# Reshaping a helical minibinder against Hcp

The target was Hcp, a type VI secretion system tube protein from Bacteroidota: MRTFIFILLSVPSFLFSQTSAVFIKLTDAKGTPVNGDVVTRGFEKSIRALTLSNTGKNNTQLNFTMPVTGAGAALKSAMAGNEQLLNATVFVMVNGMNGTLQTSYTIKMERISVVSCSESMGCNNAMTTAVTLQATRIGWTYYTTDRAGNTTVSQKYGFDAATGKPWTNF

The starting design was a 72-residue minibinder: DDAQIVQNLVHQAVALGQQAERSDDLAEIRRLRRQFRRARREAKKHEDDNHAMRLFMREIERKIEKRIAANQ

Predicted starting complex, target first:
Amino acid sequence: MRTFIFILLSVPSFLFSQTSAVFIKLTDAKGTPVNGDVVTRGFEKSIRALTLSNTGKNNTQLNFTMPVTGAGAALKSAMAGNEQLLNATVFVMVNGMNGTLQTSYTIKMERISVVSCSESMGCNNAMTTAVTLQATRIGWTYYTTDRAGNTTVSQKYGFDAATGKPWTNF
Amino acid sequence: DDAQIVQNLVHQAVALGQQAERSDDLAEIRRLRRQFRRARREAKKHEDDNHAMRLFMREIERKIEKRIAANQ
Repeated sequence: MRTFIFILLSVPSFLFSQTSAVFIKLTDAKGTPVNGDVVTRGFEKSIRALTLSNTGKNNTQLNFTMPVTGAGAALKSAMAGNEQLLNATVFVMVNGMNGTLQTSYTIKMERISVVSCSESMGCNNAMTTAVTLQATRIGWTYYTTDRAGNTTVSQKYGFDAATGKPWTNF
Repeated sequence: DDAQIVQNLVHQAVALGQQAERSDDLAEIRRLRRQFRRARREAKKHEDDNHAMRLFMREIERKIEKRIAANQ
């Protein structure tokens, strides 16, 4: 809780280009996409996350909020049935040069349970759905743009809670 | 909580590594290495295990050291 920790967190955020959007592609226990309301080209029908964070042991919990959509009903049904969702991919997007939407990093999750899913009044009195997912396997992939303009993988980091070891094949 | 603090420090460490990879200024690369090492140390305080995070942080540092060597 030292002052220098607070300073470090604020400076790096400025250096990372600001997040433009967060999209989530989520697959239920039957292999069916859980559809949200995204219309962005390349991410149609994905879930639009309004907030995003990781919590829990080894960062295996994903917390996000989204607009009230049919995705919320699907997640509540999966929670009530104690159904394990197959996978999710979170796309954290930034504006590249000239405003082109580019992937900054992704989070891949597999063997997912819905820990909570509820509606609440968010900022500006808008109703949102707040979701917490628990992943058995979770991995981060960070991207960079090379000199030829191609986006390439820069770094990967993953954890497999079932084995307690790094998850590398994602 | 501690998980969010660790995640923020990991994102910071990744950004520092990427900035160092793009730089040709040895003094700047060394400053970025110091900031990276501080972020790694702080992250270890909140998640003390021998898991994937330690391997990941070592790989980032290896790339920074390679960049320093390439610039003198």

The site lay mainly on Hcp's strands, where Tyr105, Trp140, Tyr142 and Tyr157 offered aromatic surfaces beside the polar Ser154 and Gln155. The binder met it with helices 1 and 3. Every structure and effect described here was computed, and none was measured. Each trial was compared with the parent sequence, the best design up to that point.

## Helices 1 and 3 against the strands

In trial 1, Ile60Leu was predicted to be unfavorable for binding Hcp. Ile60, on helix 3, had only grazed Hcp Gln155, yet its isomer left the binder without a reliable placement. So light a contact did not explain the result, though side-chain shape may have mattered.

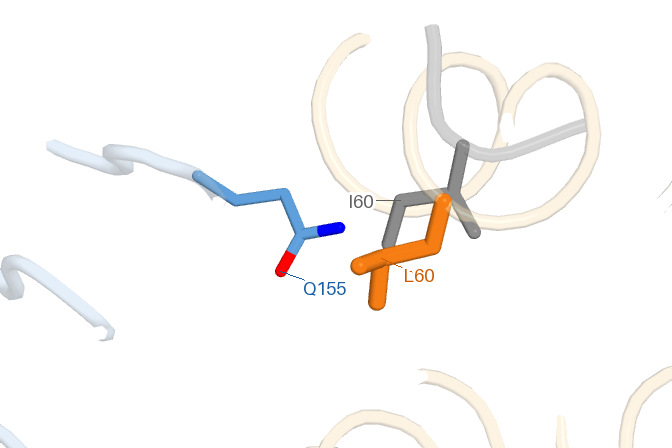
Ile60Leu beside Hcp Gln155, with the old side chain gray, the new one orange and target residues blue. These views use one predicted model apiece and draw its polar contacts as dashes; some don't hold up in repeat predictions, and the text doesn't count them.

The His51Phe/Ala52Leu variant of trial 2 was predicted to bind less avidly than the parent sequence. At the start of helix 3, His51 had made no steady contact, while Ala52 had rested against Hcp Tyr157 and Pro166. No dependable binding mode emerged, perhaps because the larger side chains crowded this corner.

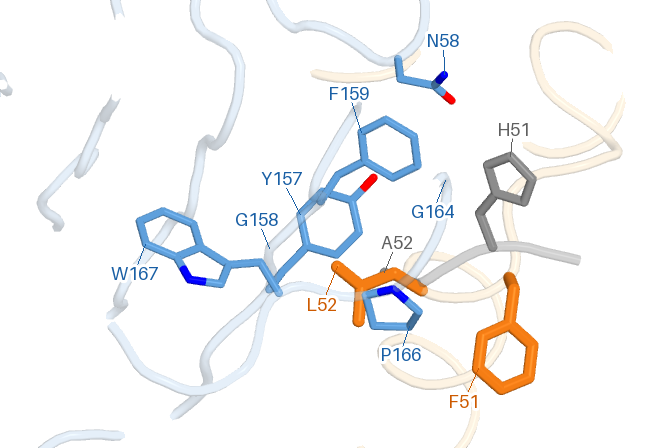
His51Phe/Ala52Leu laid onto the earlier design's pose, near Hcp Tyr157, Phe159 and Pro166.

Predicted affinity fell after Val6Ala/Gln7Thr/Gln18Asn in trial 3, and the binder's position became uncertain. All three mutations shortened helix 1 side chains. Gln7 had lain against Hcp Trp140, whereas Val6 and Gln18 had only brushed the target. Threonine may not have reached that ring, but its effect was not isolated.

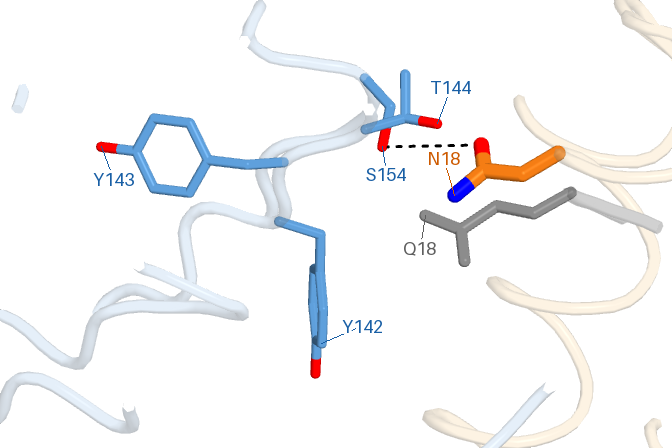
Gln18Asn near Hcp Tyr142, Tyr143, Thr144 and Ser154.

With Gln4Val/Val6Lys/Gln18Gly applied in trial 4, modelled binding was reduced, again without a trustworthy placement. Gln4 had touched Hcp Ser53 and hydrogen-bonded to the backbone of Hcp Asn54, which valine's side chain could not do. Glycine might also have loosened helix 1.

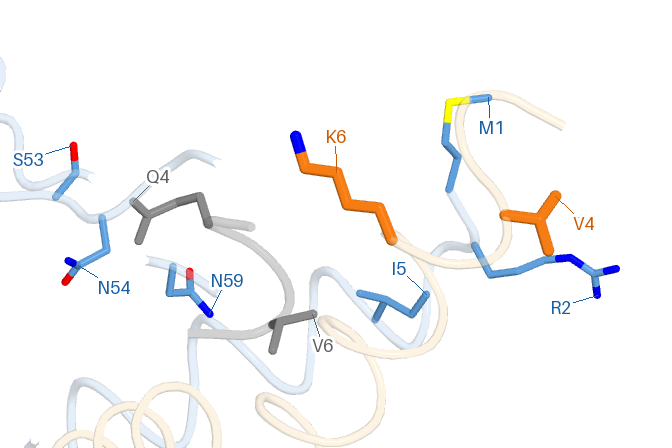
Gln4Val/Val6Lys laid onto the earlier design's pose, near Hcp Ser53, Asn54 and Asn59.

In trial 5, Phe56Ala raised predicted binding and was carried forward. The helix 3 phenylalanine had pressed against Hcp Tyr142, Gln155, Lys156 and Tyr157. Alanine kept only the Tyr157 contact, but the binder's Val14 now reached Hcp Gln155. The ring had probably been too bulky to let the helices settle, despite its many contacts.

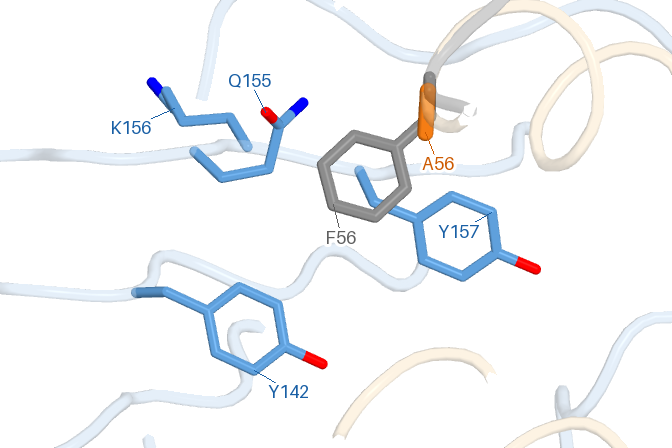
Phe56Ala among Hcp Tyr142, Gln155, Lys156 and Tyr157.

In trial 6, His11Trp/Lys63His was predicted to be strongly unfavorable. His11 had sat against Hcp Tyr105 and Tyr142, hydrogen-bonding to the latter, and Lys63 had bonded to the backbone of Hcp Ser154. The variant found no convincing position. Tryptophan may have been too large, histidine too short, or both.

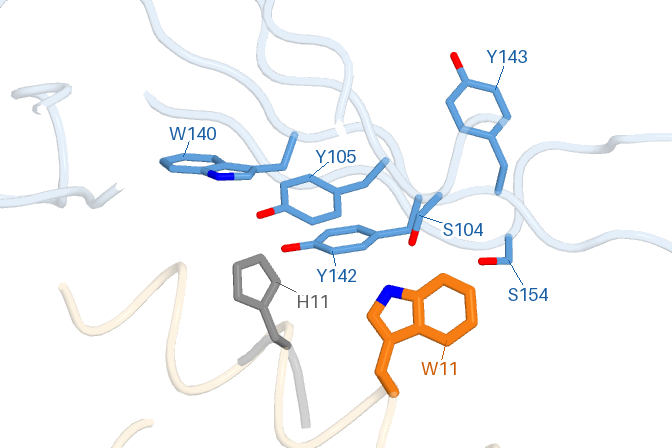
His11Trp laid onto the earlier design's pose, near Hcp Tyr105, Trp140 and Tyr142.

The Gln4Tyr/His51Tyr variant of trial 7 was expected to bind far less avidly than the parent sequence. The mutations replaced the glutamine bonded to Hcp Asn54 and a histidine that now leaned on Hcp Pro166. No reliable complex was obtained, suggesting that at least one position suited a tyrosine poorly.

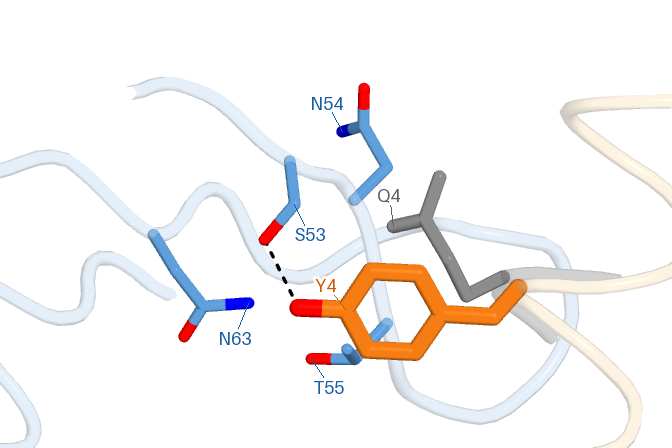
Gln4Tyr near Hcp Ser53, Asn54 and Thr55.

Computed affinity improved after Gly17Leu/Met53Gln in trial 8, and both mutations were kept. Leu17 lightly touched Hcp Ser154 and Gln155, where glycine had made no steady contact, and may have stiffened helix 1. Gln53 lay against Hcp Tyr157, as methionine had. Elsewhere, Lys63 and the Ala3 backbone gained hydrogen bonds to Hcp Gln155 and Asn59, respectively, while Ala3, Gln4 and Ala52 lost some packing. Neither mutation could be credited alone.

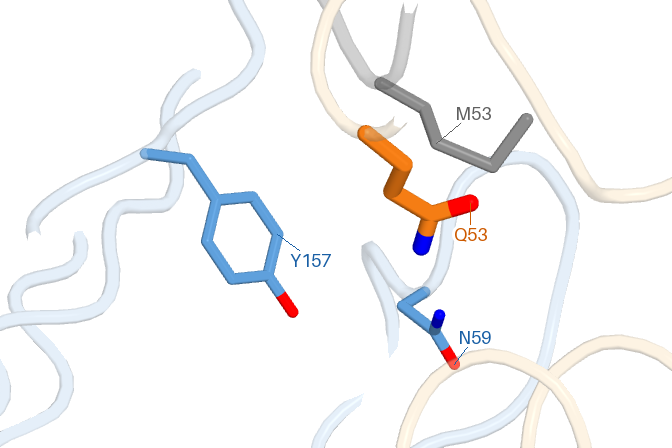
Met53Gln beside Hcp Asn59 and Tyr157.

## The margins of the interface

With Leu9Met applied in trial 9, binding was expected to weaken. Neither side chain touched Hcp steadily, but the binder's Gln18 lost a hydrogen bond to Hcp Ser154. The more flexible methionine may have acted indirectly, by shifting helix 1.

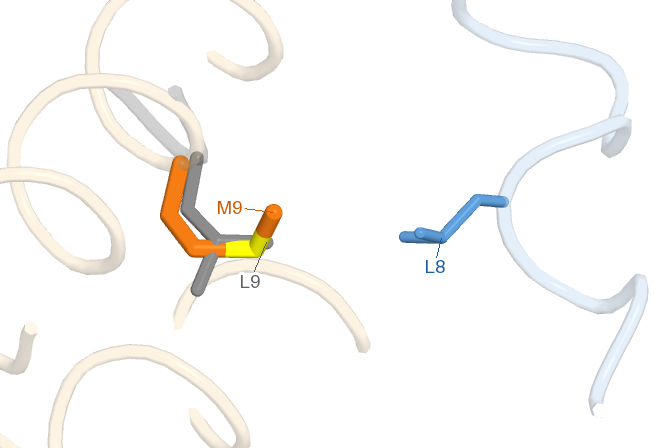
Leu9Met with Hcp Leu8.

In trial 10, Gln12Ser/Arg38Ala lowered predicted binding. Position 12 stayed free of steady target contacts, and Ala38, on helix 2, merely skimmed Hcp Leu8. Gln18 again lost its bond to Hcp Ser154, and Ala52 left Hcp Pro166. These distant losses suggested a small change in the binder's seating.

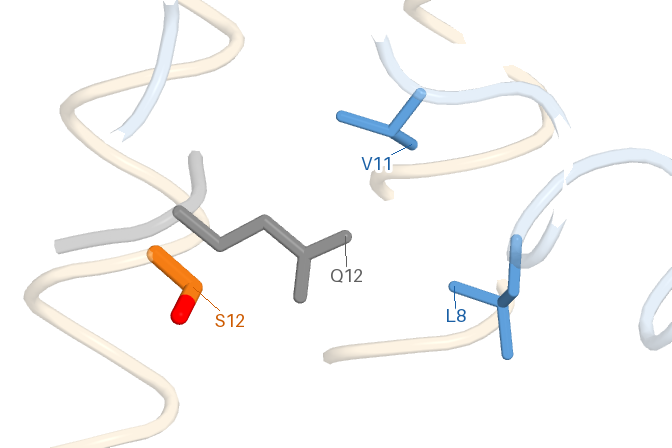
Gln12Ser with Hcp Leu8 and Val11.

In trial 11, Arg33Leu/Arg38Ala/Glu59Gln was predicted to be favorable and became the parent sequence. Both helix 2 positions lacked steady target contacts before and after. On helix 3, Gln59 retained the hydrogen bond that glutamate had made to Hcp Gln155, now without a charge. The contacts did not explain the gain, but Arg38Ala was evidently acceptable in this combination.

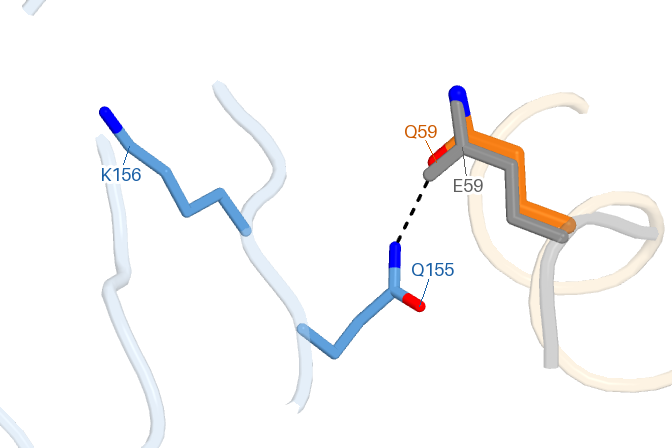
Glu59Gln beside Hcp Gln155 and Lys156.

## Along the contact helices

The Ala52Pro variant of trial 12 was predicted to bind much less avidly than the parent sequence. Alanine had fitted against Hcp Phe159 and Pro166, whereas proline met Hcp Asn58 and Phe159. Helix 1 gained packing against Hcp Ser53, Thr55 and Thr144, but Ala3 lost its backbone bond to Hcp Asn59. The rigid ring seemed to have nudged the binder into a poorer position.

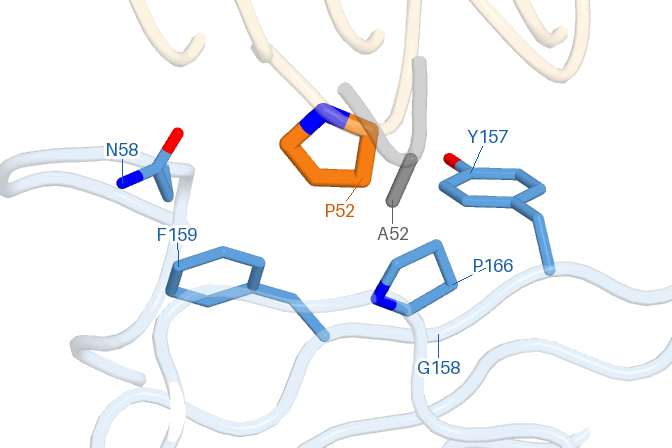
Ala52Pro among Hcp Asn58, Phe159 and Pro166.

Predicted affinity dropped sharply after Gln4Tyr/Ile60His in trial 13, leaving no credible placement. The mutations removed the glutamine bonded to Hcp Asn54 and put a polar ring where Ile60 had packed against Hcp Gln155. Gln4Tyr had now appeared in two large losses, though never alone.

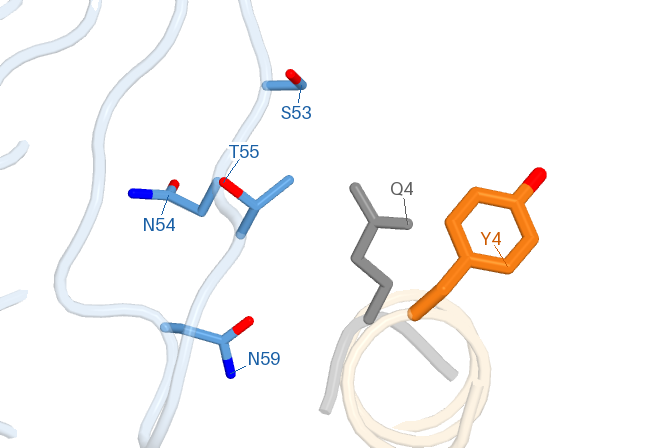
Gln4Tyr laid onto the earlier design's pose, near Hcp Ser53, Asn54, Thr55 and Asn59.

With Gln18Asn/Glu21Leu applied in trial 14, modelled binding was enhanced, and the pair was adopted. Asn18 preserved glutamine's hydrogen bond to the backbone of Hcp Tyr143, packed against Hcp Thr144 and bonded to Hcp Ser154. Leu21, like glutamate, only grazed those last two residues, while Leu17 settled onto Hcp Ser154. The shorter amide appeared to suit this polar patch, although Leu21 may have contributed. Gln18Asn had also featured in the lower-ranked variant of trial 3, with different partners and a different parent.

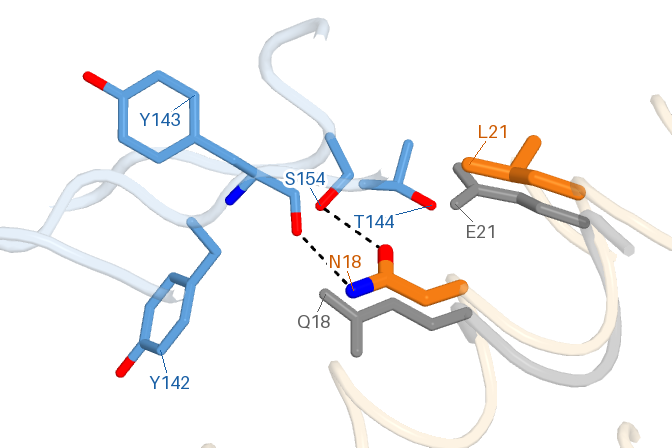
Gln18Asn/Glu21Leu near Hcp Tyr143, Thr144 and Ser154.

In trial 15, Ala52Pro lowered predicted binding on this new parent. Proline traded Hcp Pro166 for Hcp Asn58, Tyr157 and Phe159, and the neighboring His51 also lost Hcp Pro166. Gln7 gained a bond to Hcp Tyr142 but left Hcp Asn59. As before, new contacts apparently did not make up for the displacement.

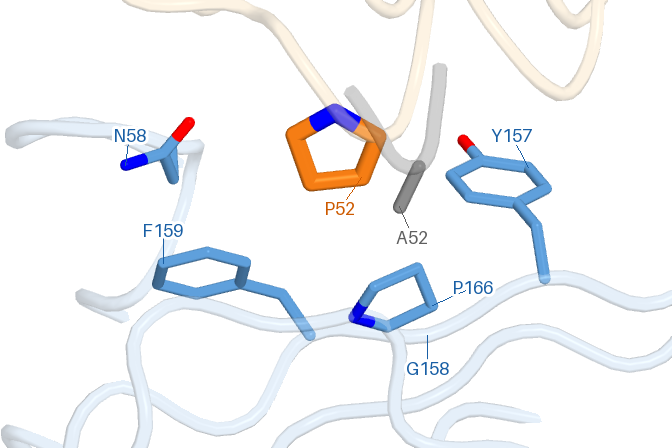
Ala52Pro near Hcp Asn58, Tyr157, Phe159 and Pro166.

In trial 16, Ala52Pro/Arg58Glu was predicted to be strongly unfavorable. Proline again left Hcp Pro166, this time for Hcp Gly158 and Phe159, and Arg22 gained a bond to Hcp Thr144. Position 58 made no steady target contact with either charge. The loss exceeded that from proline alone, so the charge reversal probably added to it indirectly.

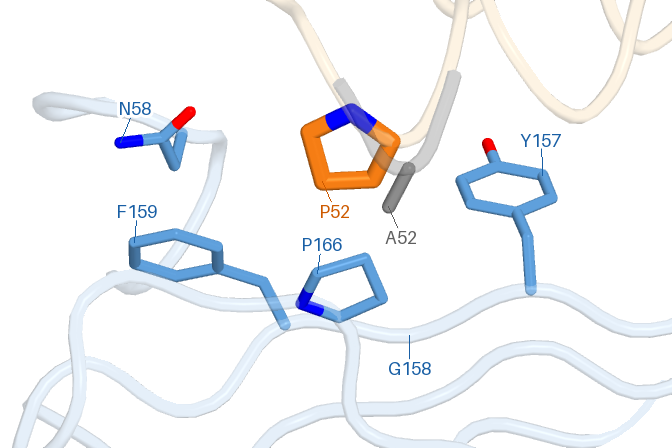
Ala52Pro near Hcp Gly158, Phe159 and Pro166.

## What Hcp asks of a binder

The best design came from trial 14 and carried Gly17Leu/Gln18Asn/Glu21Leu/Arg33Leu/Arg38Ala/Met53Gln/Phe56Ala/Glu59Gln. It was predicted to bind far better than the starting design, through a confidently modelled interface.

Its sequence was: DDAQIVQNLVHQAVALLNQALRSDDLAEIRRLLRQFRAARREAKKHEDDNHAQRLAMRQIERKIEKRIAANQ

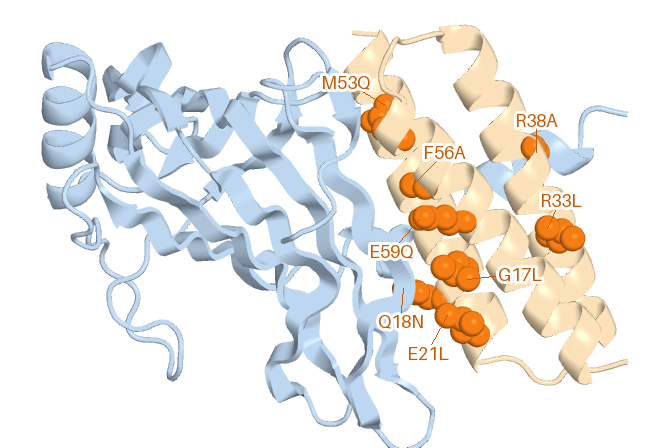
The final complex, with Hcp pale blue, the binder pale orange and side chains that differ from the start as orange spheres.

On helix 1, the predictions favored Gln7, Val10, His11 and Val14 covering Hcp's aromatic patch, with the glutamine and histidine hydrogen-bonding to its tyrosines. Further along, they favored leucine at 17 and a short amide at 18 facing Hcp Tyr143, Thr144 and Ser154.

On helix 3, they favored alanine at 52 against Hcp Pro166 and at 56 against Hcp Tyr157, the latter being the only gain traced to a single mutation. Around Hcp Gln155, the preferred design combined a branched, nonpolar Ile60 with hydrogen bonds from Gln59 and Lys63.

The predictions disfavored phenylalanine at 56, proline at 52, leucine at 60 and methionine at 9. Larger aromatic rings at 4, 11 and 51 also fared poorly, though only alongside other mutations. Overall, the models favored close fit and well-placed hydrogen bonds over added bulk.